# Side-chain changes in a minibinder against a MaoC-like domain protein

The starting design was a 93-residue minibinder directed at a MaoC-like domain-containing protein from Alphaproteobacteria. All structures and outcomes below were computed; none was measured.

Target sequence: MKVSLPFTVLAEDMAAFAQVSGDYNPIHTDADFARSRGFQGPLVYGGLLLAQVSRVIGMRLPGRNAVWTRVEMDFRKPLMVGEGAHVEAEIINISQAVRQIELKLRISVAQRLLAKGMAEVLVLGND

Starting design: DRTAKIRISGPNKGETFEEVFMKAMVFLDALMQLIDAFNGDDDDDVRMTVYRKGDLLYLDIEVTIGSDNDELFEELEELLEEVREAMSEIFNQ

Backbone model:
């Protein structure tokens, strides 16, 4: 079973994260600075990528009552503000005896892989 | 490939799993920018793992570079030590 959710990080999302985190590094906030470093524009905060992983696990697969016991993410390439991306989760193992699901995770823009990983999740409750 | 790594552990209380991971993600961009400044290649990555084991919560951060660049690697090790110190304070609160 596999779920893929689209997302796009917008300038207002970046501003909100800067205020909450206190991280005003110009690589995230200044388009001219980001371009001087060879990027097409400001880089999305890593914390906003993790927020999308949280969304797919907590809202869809497995959804409510999920408790994270292990999450591993390999970050390889940055996401640019405004790029249409997908967060994907795929069940690769189910252990009914201990109510655990193993998920394969990916974040991508079209065919370009930005991050990959895995999660071990306990599903609490009756299901 | 060369790998620099740190591990931090602490009591599994007070902080949720997600909160620890989110705080660690603040450092991801600094690590990625350092790699990129030395013209990193496609095999470079930053791996962050948070997991529970026994009564402890663990955070592992591993940075792998594909190039044989001693200057980059030394700077990565210094940055990771700064991250370890900052995150250790969070784990011990």

The binder's second strand paired with the target strand spanning Thr69 to Phe75, while its first helix covered target Trp68, Val71, Met73, Leu50 and Phe75 and reached toward His28 and Phe39. Each mutant was built on, and compared with, the best design so far, termed the reference. Changes always refer to binder residues.

## Phe21Leu, Met22Ile, Gln33Thr

Phe21 had rested against target Leu50, Val71 and Met73, Met22 against target Phe17, Gly47 and Leu50, and Gln33 against target Ile27. These changes probably impaired binding. Leu21 shifted to target Trp68 and Val71, while Ile22 and Thr33 only grazed the target, suggesting that these shorter, branched residues lacked reach.

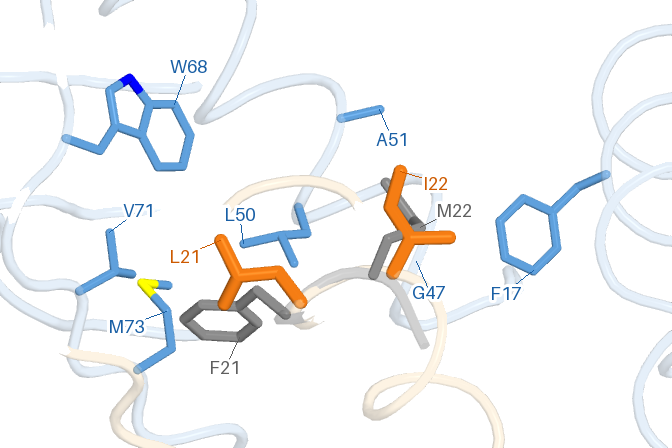
Phe21Leu and Met22Ile near target Phe17, Leu50 and Val71, with old side chains gray, new ones orange and target residues blue. Only one of the repeated predictions is pictured each time, with dashes for its possible hydrogen bonds; the text goes by what most predictions agree on, which may be fewer bonds.

## Met32Leu, Asp36Glu, Arg47Tyr, Arg52Tyr

Met32 had touched target Phe75, Arg76 and Lys77, and Asp36 target Phe39. Arg47 had formed salt bridges with target Glu72 and Asp74, and Arg52 had hydrogen-bonded to the backbone of target Trp68 and Thr69. With these changes, predicted binding declined. Glu36 kept its contact, but Leu32 made only marginal ones and Tyr52 lost the Trp68 bond. Tyr47 hydrogen-bonded to target Glu72, perhaps a poor substitute for charge pairing.

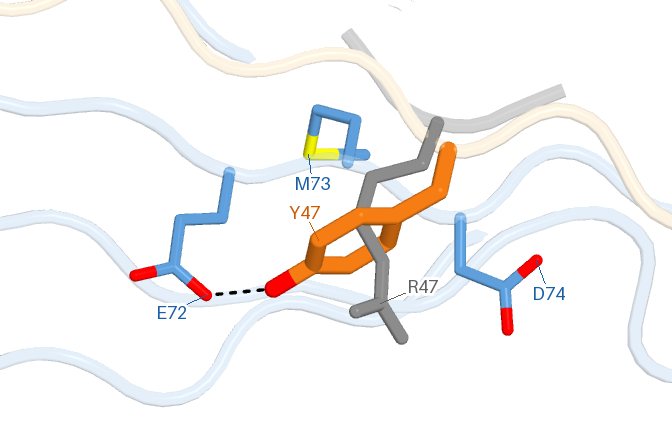
Arg47Tyr beside target Glu72, Met73 and Asp74.

## Phe21Met, Asp29Ser, Gln33Ile

Phe21 and Gln33 had lain near target Leu50 and Ile27, respectively; Asp29 had hydrogen-bonded to target His28 despite the nearby like charge of Asp23. The model suggested weaker binding. Met21 and Ile33 still met the target, but Ser29 lost the hydrogen bond, which may have outweighed any relief from repulsion.

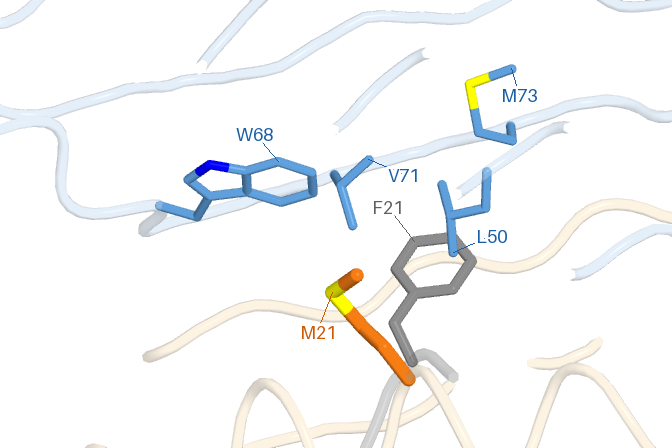
Phe21Met among target Leu50, Trp68, Val71 and Met73.

## Met32Leu, Arg52Pro, Ile65Val

Met32 had spanned target Phe75 to Lys77, Arg52 had bonded to the target backbone, and Ile65 had made no lasting contact. Binding would probably be compromised in this mutant. Leu32 again fell short, and Pro52 lost both the Trp68 and Thr69 bonds. Lacking a backbone NH, proline likely disrupted the end of the strand pairing.

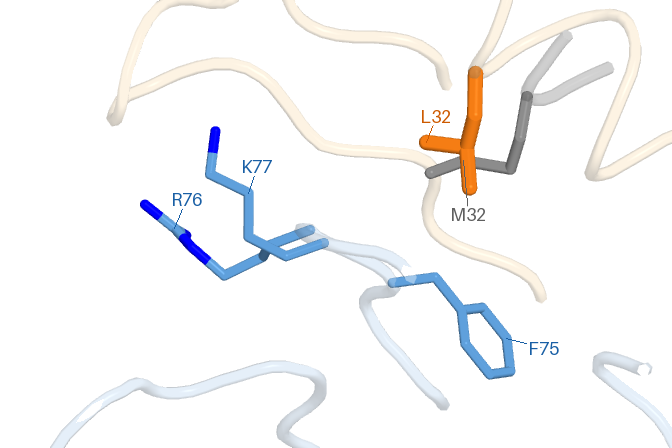
Met32Leu beside target Phe75, Arg76 and Lys77.

## Glu18Arg, Leu28Tyr, Asp36Gln, Arg52Glu

Glu18 had lacked a stable partner, while Leu28 had touched target Phe75, Asp36 target Phe39, and Arg52 target Trp68 and Thr69. This mutant was predicted to bind far worse. It could not be placed reliably, so crowding by Tyr28 and charge reversal at position 52 were only possible explanations.

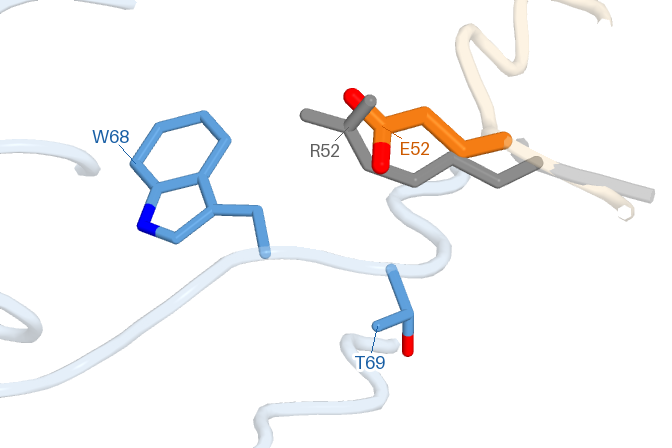
Arg52Glu near target Trp68 and Thr69, superimposed on the reference pose.

## Leu28Tyr, Asp43Glu, Arg47Gly

Leu28 had met target Phe75 and Arg47 target Glu72 and Asp74; loop residue Asp43 had no persistent contact. The modelled interface became much weaker, with no dependable binding mode. Glycine would remove the salt bridges and might loosen the strand, although Tyr28 was again a suspect.

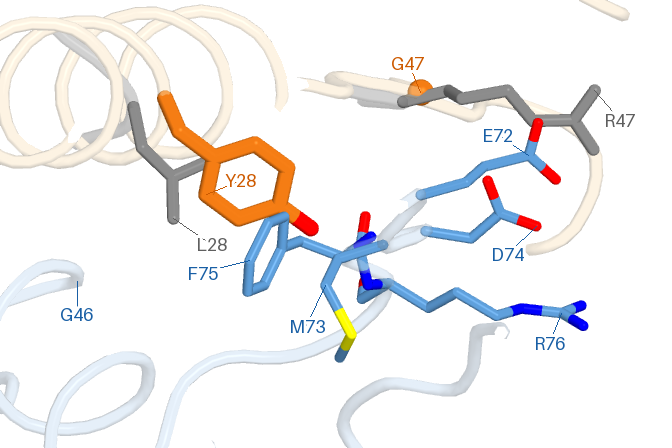
Leu28Tyr and Arg47Gly near target Glu72, Asp74 and Phe75, overlaid on the reference pose.

## Met25Leu, Met48Asp, Tyr51Leu

Met25 had nestled among target Gly46, Gly47, Leu50 and Phe75, Met48 had paired with the backbone of target Met73, and Tyr51 had lain along target Arg70. These changes probably impaired binding severely. The complex was too uncertain to interpret, but Asp48 plausibly put a charge in nonpolar surroundings.

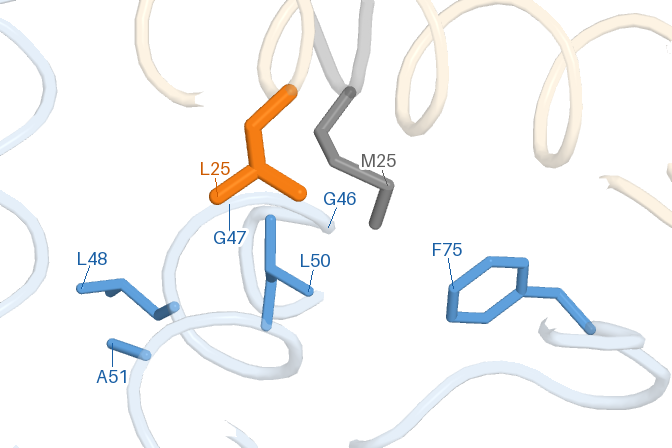
Met25Leu near target Gly46, Gly47, Leu50 and Phe75, shown in the reference pose.

## Arg47Met, Thr49Ile, Val50Asp

Arg47 had engaged target Glu72 and Asp74, Thr49 target Arg70 and Glu72, and Val50 the backbone of target Val71. When all three were replaced, predicted binding fell steeply and no reliable pose emerged. Aspartate is a poor strand former and costly to bury, which may have compounded the loss of arginine.

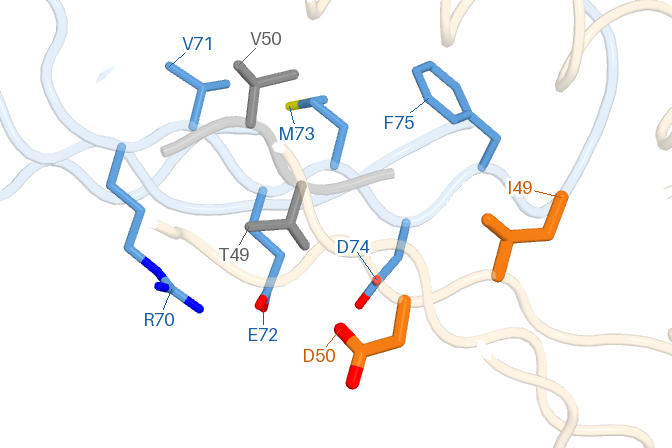
Val50Asp and Thr49Ile along target Arg70 to Phe75, superimposed on the reference pose.

## Phe17Tyr, Glu18Tyr, Asp43Pro, Arg52Ile

Binder Phe17 had leaned on target Trp68 and Val71, and Arg52 had bonded to target Trp68 and Thr69; Glu18 and Asp43 had no firm partners. The model pointed to much weaker binding. The mutant's placement was uncertain, leaving no contacts to explain the loss.

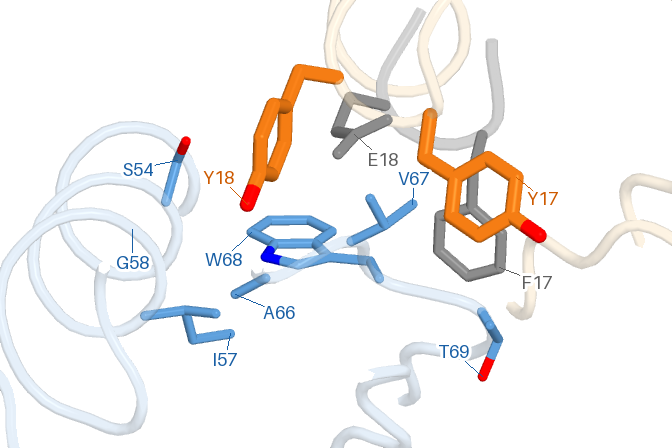
Phe17Tyr and Glu18Tyr near target Val67, Trp68 and Thr69.

## Phe21Leu, Met22Leu, Asp36Glu, Asp44Ser

Phe21 and Met22 had shared target Leu50, Asp36 had touched target Phe39, and Asp44 had brushed target Arg76. Binding would probably be reduced by these changes. Glu36 stayed in place and Ser44 disengaged. Leu21 met target Leu50 and Trp68, but Leu22 retained only target Phe17, again suggesting that methionine's reach mattered.

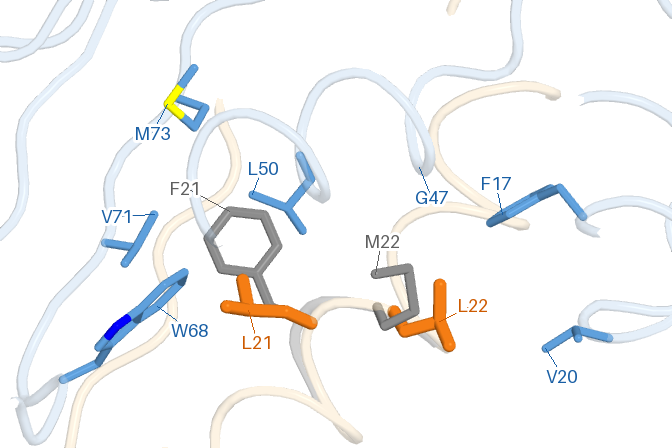
Phe21Leu and Met22Leu near target Phe17, Gly47, Leu50 and Trp68.

## Phe21Tyr, Asp44Glu, Arg47His

Phe21 had contacted target Leu50, Val71 and Met73, Asp44 had skimmed target Arg76, and Arg47 had bridged target Glu72 and Asp74. The mutant was expected to bind much worse. Tyr21 lost Met73, Glu44 lost Arg76, and His47 reached only Glu72; binder Met22 also left target Leu50. A hydroxyl in a nonpolar patch and the missing salt bridges could both have contributed.

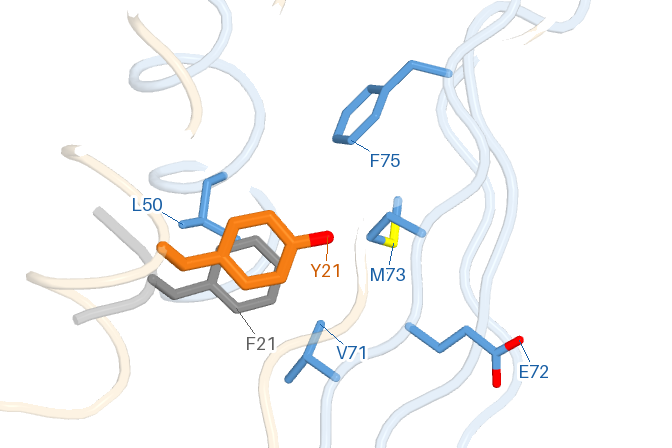
Phe21Tyr beside target Leu50, Val71 and Met73.

## Glu18Phe, Phe21Gln, Leu28Trp, Thr49Trp

Glu18 had been unengaged, while Phe21 had covered target Leu50, Leu28 target Phe75, and Thr49 target Arg70 and Glu72. The computed interface became far weaker and had no well-defined arrangement. Polar Gln21 probably suited the hydrophobic patch poorly, and the added aromatic rings may have caused crowding.

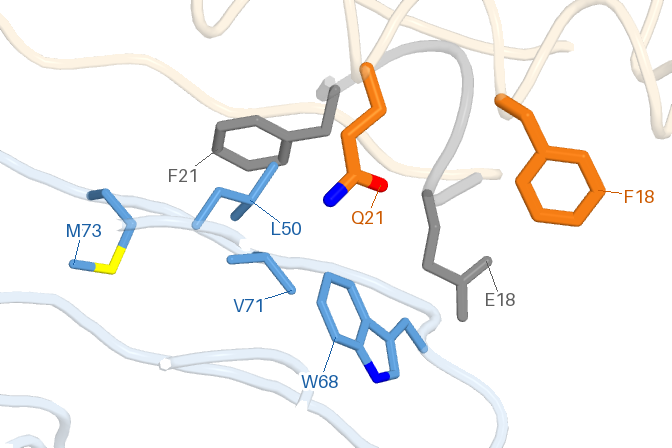
Phe21Gln and Glu18Phe near target Leu50, Trp68, Val71 and Met73, overlaid on the reference pose.

## Phe17Met, Gln33Arg, Val46Ile

Binder Phe17 had touched target Trp68 and Val71, Gln33 target Ile27, and Val46 the backbone of target Phe75. These changes probably made little difference to binding. Met17 met target Trp68 and Thr69, Arg33 added target Asn25, and Ile46 preserved the pairing. Binder Thr49 gained a hydrogen bond to target Glu72 as Arg47 lost its salt bridge there, so gains and losses may have cancelled. The starting design remained the reference.

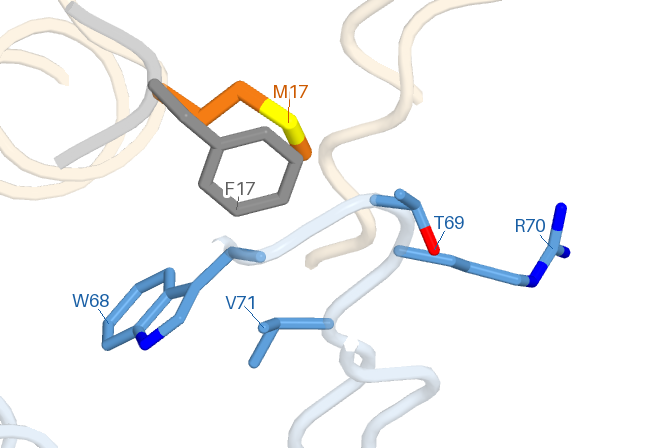
Phe17Met beside target Trp68, Thr69 and Val71.

## Phe21Leu, Asp36Trp, Asp45Glu, Met48Ile

Phe21 had adjoined target Leu50, Val71 and Met73, Asp36 target Phe39, and Asp45 the like-charged target Asp74; Met48 had paired with target Met73. With these changes, predicted binding improved, and the mutant became the reference.

Leu21 contacted target Leu50, Trp68 and Val71, and Ile48 kept the backbone pairing. Trp36 spread across target Phe39, Lys77 and Pro78, while the longer Glu45 formed a salt bridge with target Arg76, though still near Asp74. The added surface and charge pair plausibly helped, but no change was tested alone, and Leu21 had also appeared in mutants predicted to be weaker.

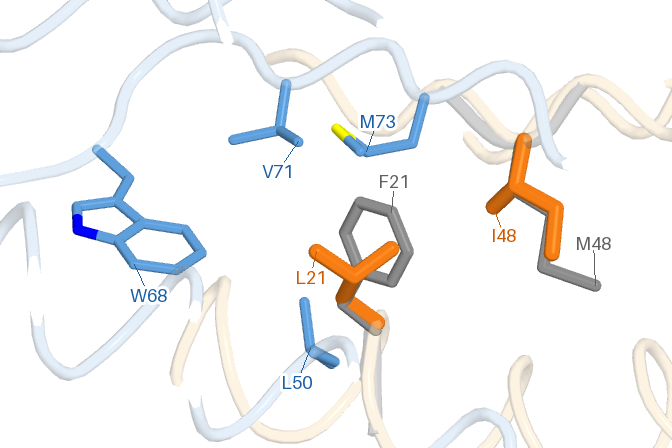
Phe21Leu and Met48Ile among target Leu50, Trp68, Val71 and Met73.

## Leu21Val, Asp43Asn, Arg47Tyr, Ile48Phe

Leu21 had covered target Leu50, Trp68 and Val71, Asp43 had grazed target Arg76, Arg47 had bridged target Glu72 and Asp74, and Ile48 had paired with target Met73. The model indicated much weaker binding. Asn43 changed little, but Val21 hardly reached the target and Tyr47 forfeited the salt bridges. Phe48 gained target Leu50 and Phe75, yet binder Leu28 lost Phe75, perhaps displaced by the ring.

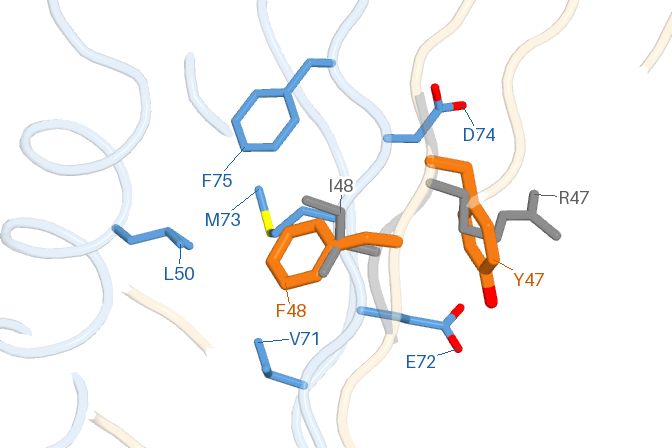
Ile48Phe and Arg47Tyr near target Leu50 and Glu72 to Phe75.

## Glu15Gly, Val26Lys, Ala37Ser

Glu15 had made no sustained contact, and Val26 and Ala37 had only brushed target Asp23 and Arg37, respectively. Binding would probably be improved by these changes, which were carried into a new reference. The new residues remained equally peripheral, so their contacts did not explain the gain. Lys26 might have offered longer-range attraction to target Asp23.

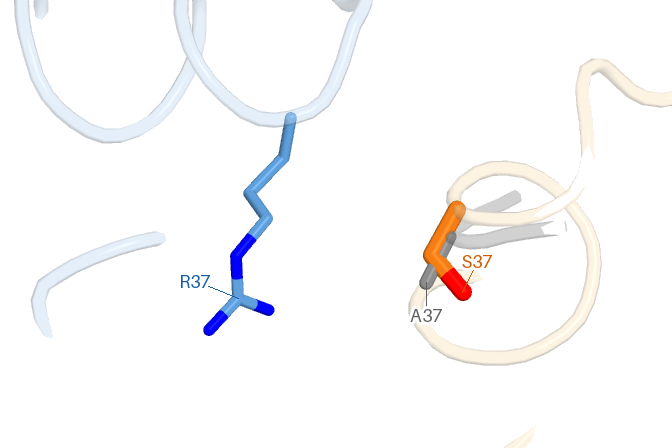
Ala37Ser near target Arg37.

## Met22Leu, Asp29Met, Arg52Ser

Met22 had touched target Gly47 and Leu50, Asp29 had hydrogen-bonded to target His28 and the Gly46 backbone, and Arg52 had bonded to target Trp68 and Thr69. The mutant was predicted to bind far worse. Leu22 reached only target Phe17, Met29 lay against target His28 and Leu43 without hydrogen bonds, and Ser52 kept only the Thr69 backbone pairing. Nonpolar contact apparently did not make up for these losses.

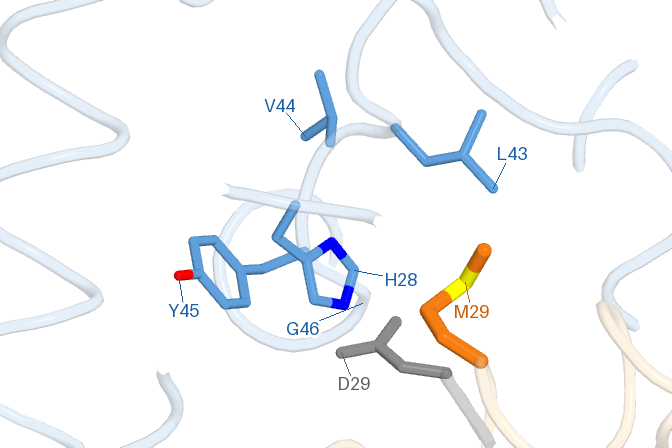
Asp29Met beside target His28, Leu43, Tyr45 and Gly46.

## Leu21His, Met25Ile, Val46Glu, Ile48Val

Leu21 and Met25 had flanked target Leu50, while Val46 and Ile48 had paired with target Phe75 and Met73, respectively. The predicted interface became much weaker, and the binder could not be positioned with certainty. Polar His21 and charged Glu46 probably fitted poorly in this largely nonpolar region.

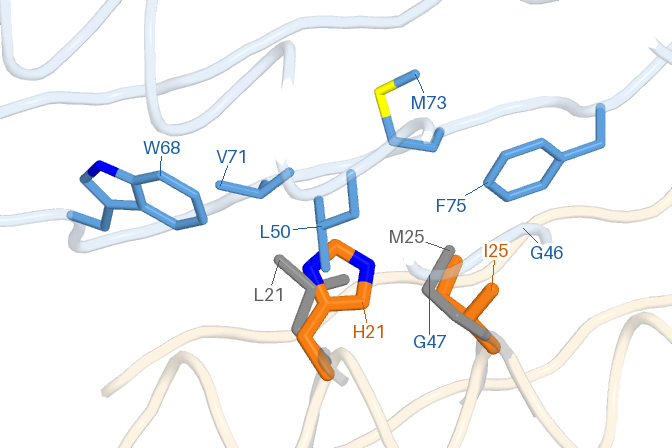
Met25Ile and Leu21His near target Gly47, Leu50, Trp68 and Phe75, shown in the reference pose.

## Final design and interface preferences

The best design carried Glu15Gly, Phe21Leu, Val26Lys, Asp36Trp, Ala37Ser, Asp45Glu and Met48Ile. It was predicted to bind far better than the starting design, through a confidently modelled interface that also included a salt bridge between binder Asp42 and target Lys77.

Final sequence: DRTAKIRISGPNKGGTFEEVLMKAMKFLDALMQLIWSFNGDDDDEVRITVYRKGDLLYLDIEVTIGSDNDELFEELEELLEEVREAMSEIFNQ

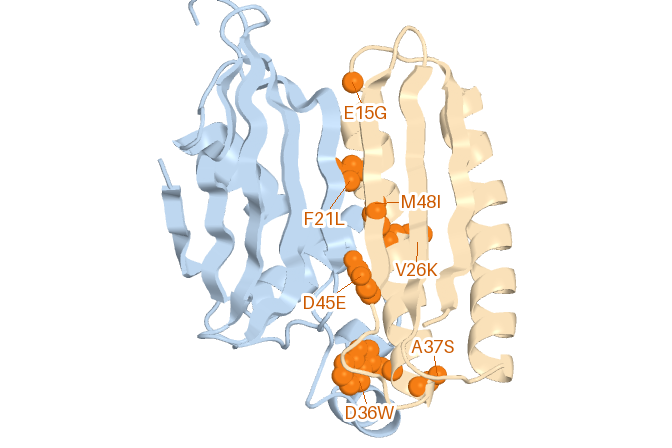
The final complex, with the target pale blue, the binder pale orange and side chains that differ from the start as orange spheres.

Because changes were made in groups, preferences at single positions remained inferences. The predictions favored an intact binder strand from residue 46 to 52, with nonpolar side chains at 46, 48 and 50. Beside it, they favored a hydrophobic helix face over target Leu50, Trp68, Val71 and Phe75: phenylalanine or methionine at binder position 17, leucine or phenylalanine at 21, leucine at 28, and methionine at 22, 25 and 32.

Around this core, the favored binder residues were Arg47 facing target Glu72 and Asp74, Arg52 at the target Trp68 backbone, Asp29 at target His28, Glu45 at target Arg76, and Trp36 over target Phe39 and Pro78. The predictions argued against proline or buried acids in the strand, polar residues at 21, large rings at 28, branched replacements for the helix methionines, and removal of Asp29 or either strand arginine.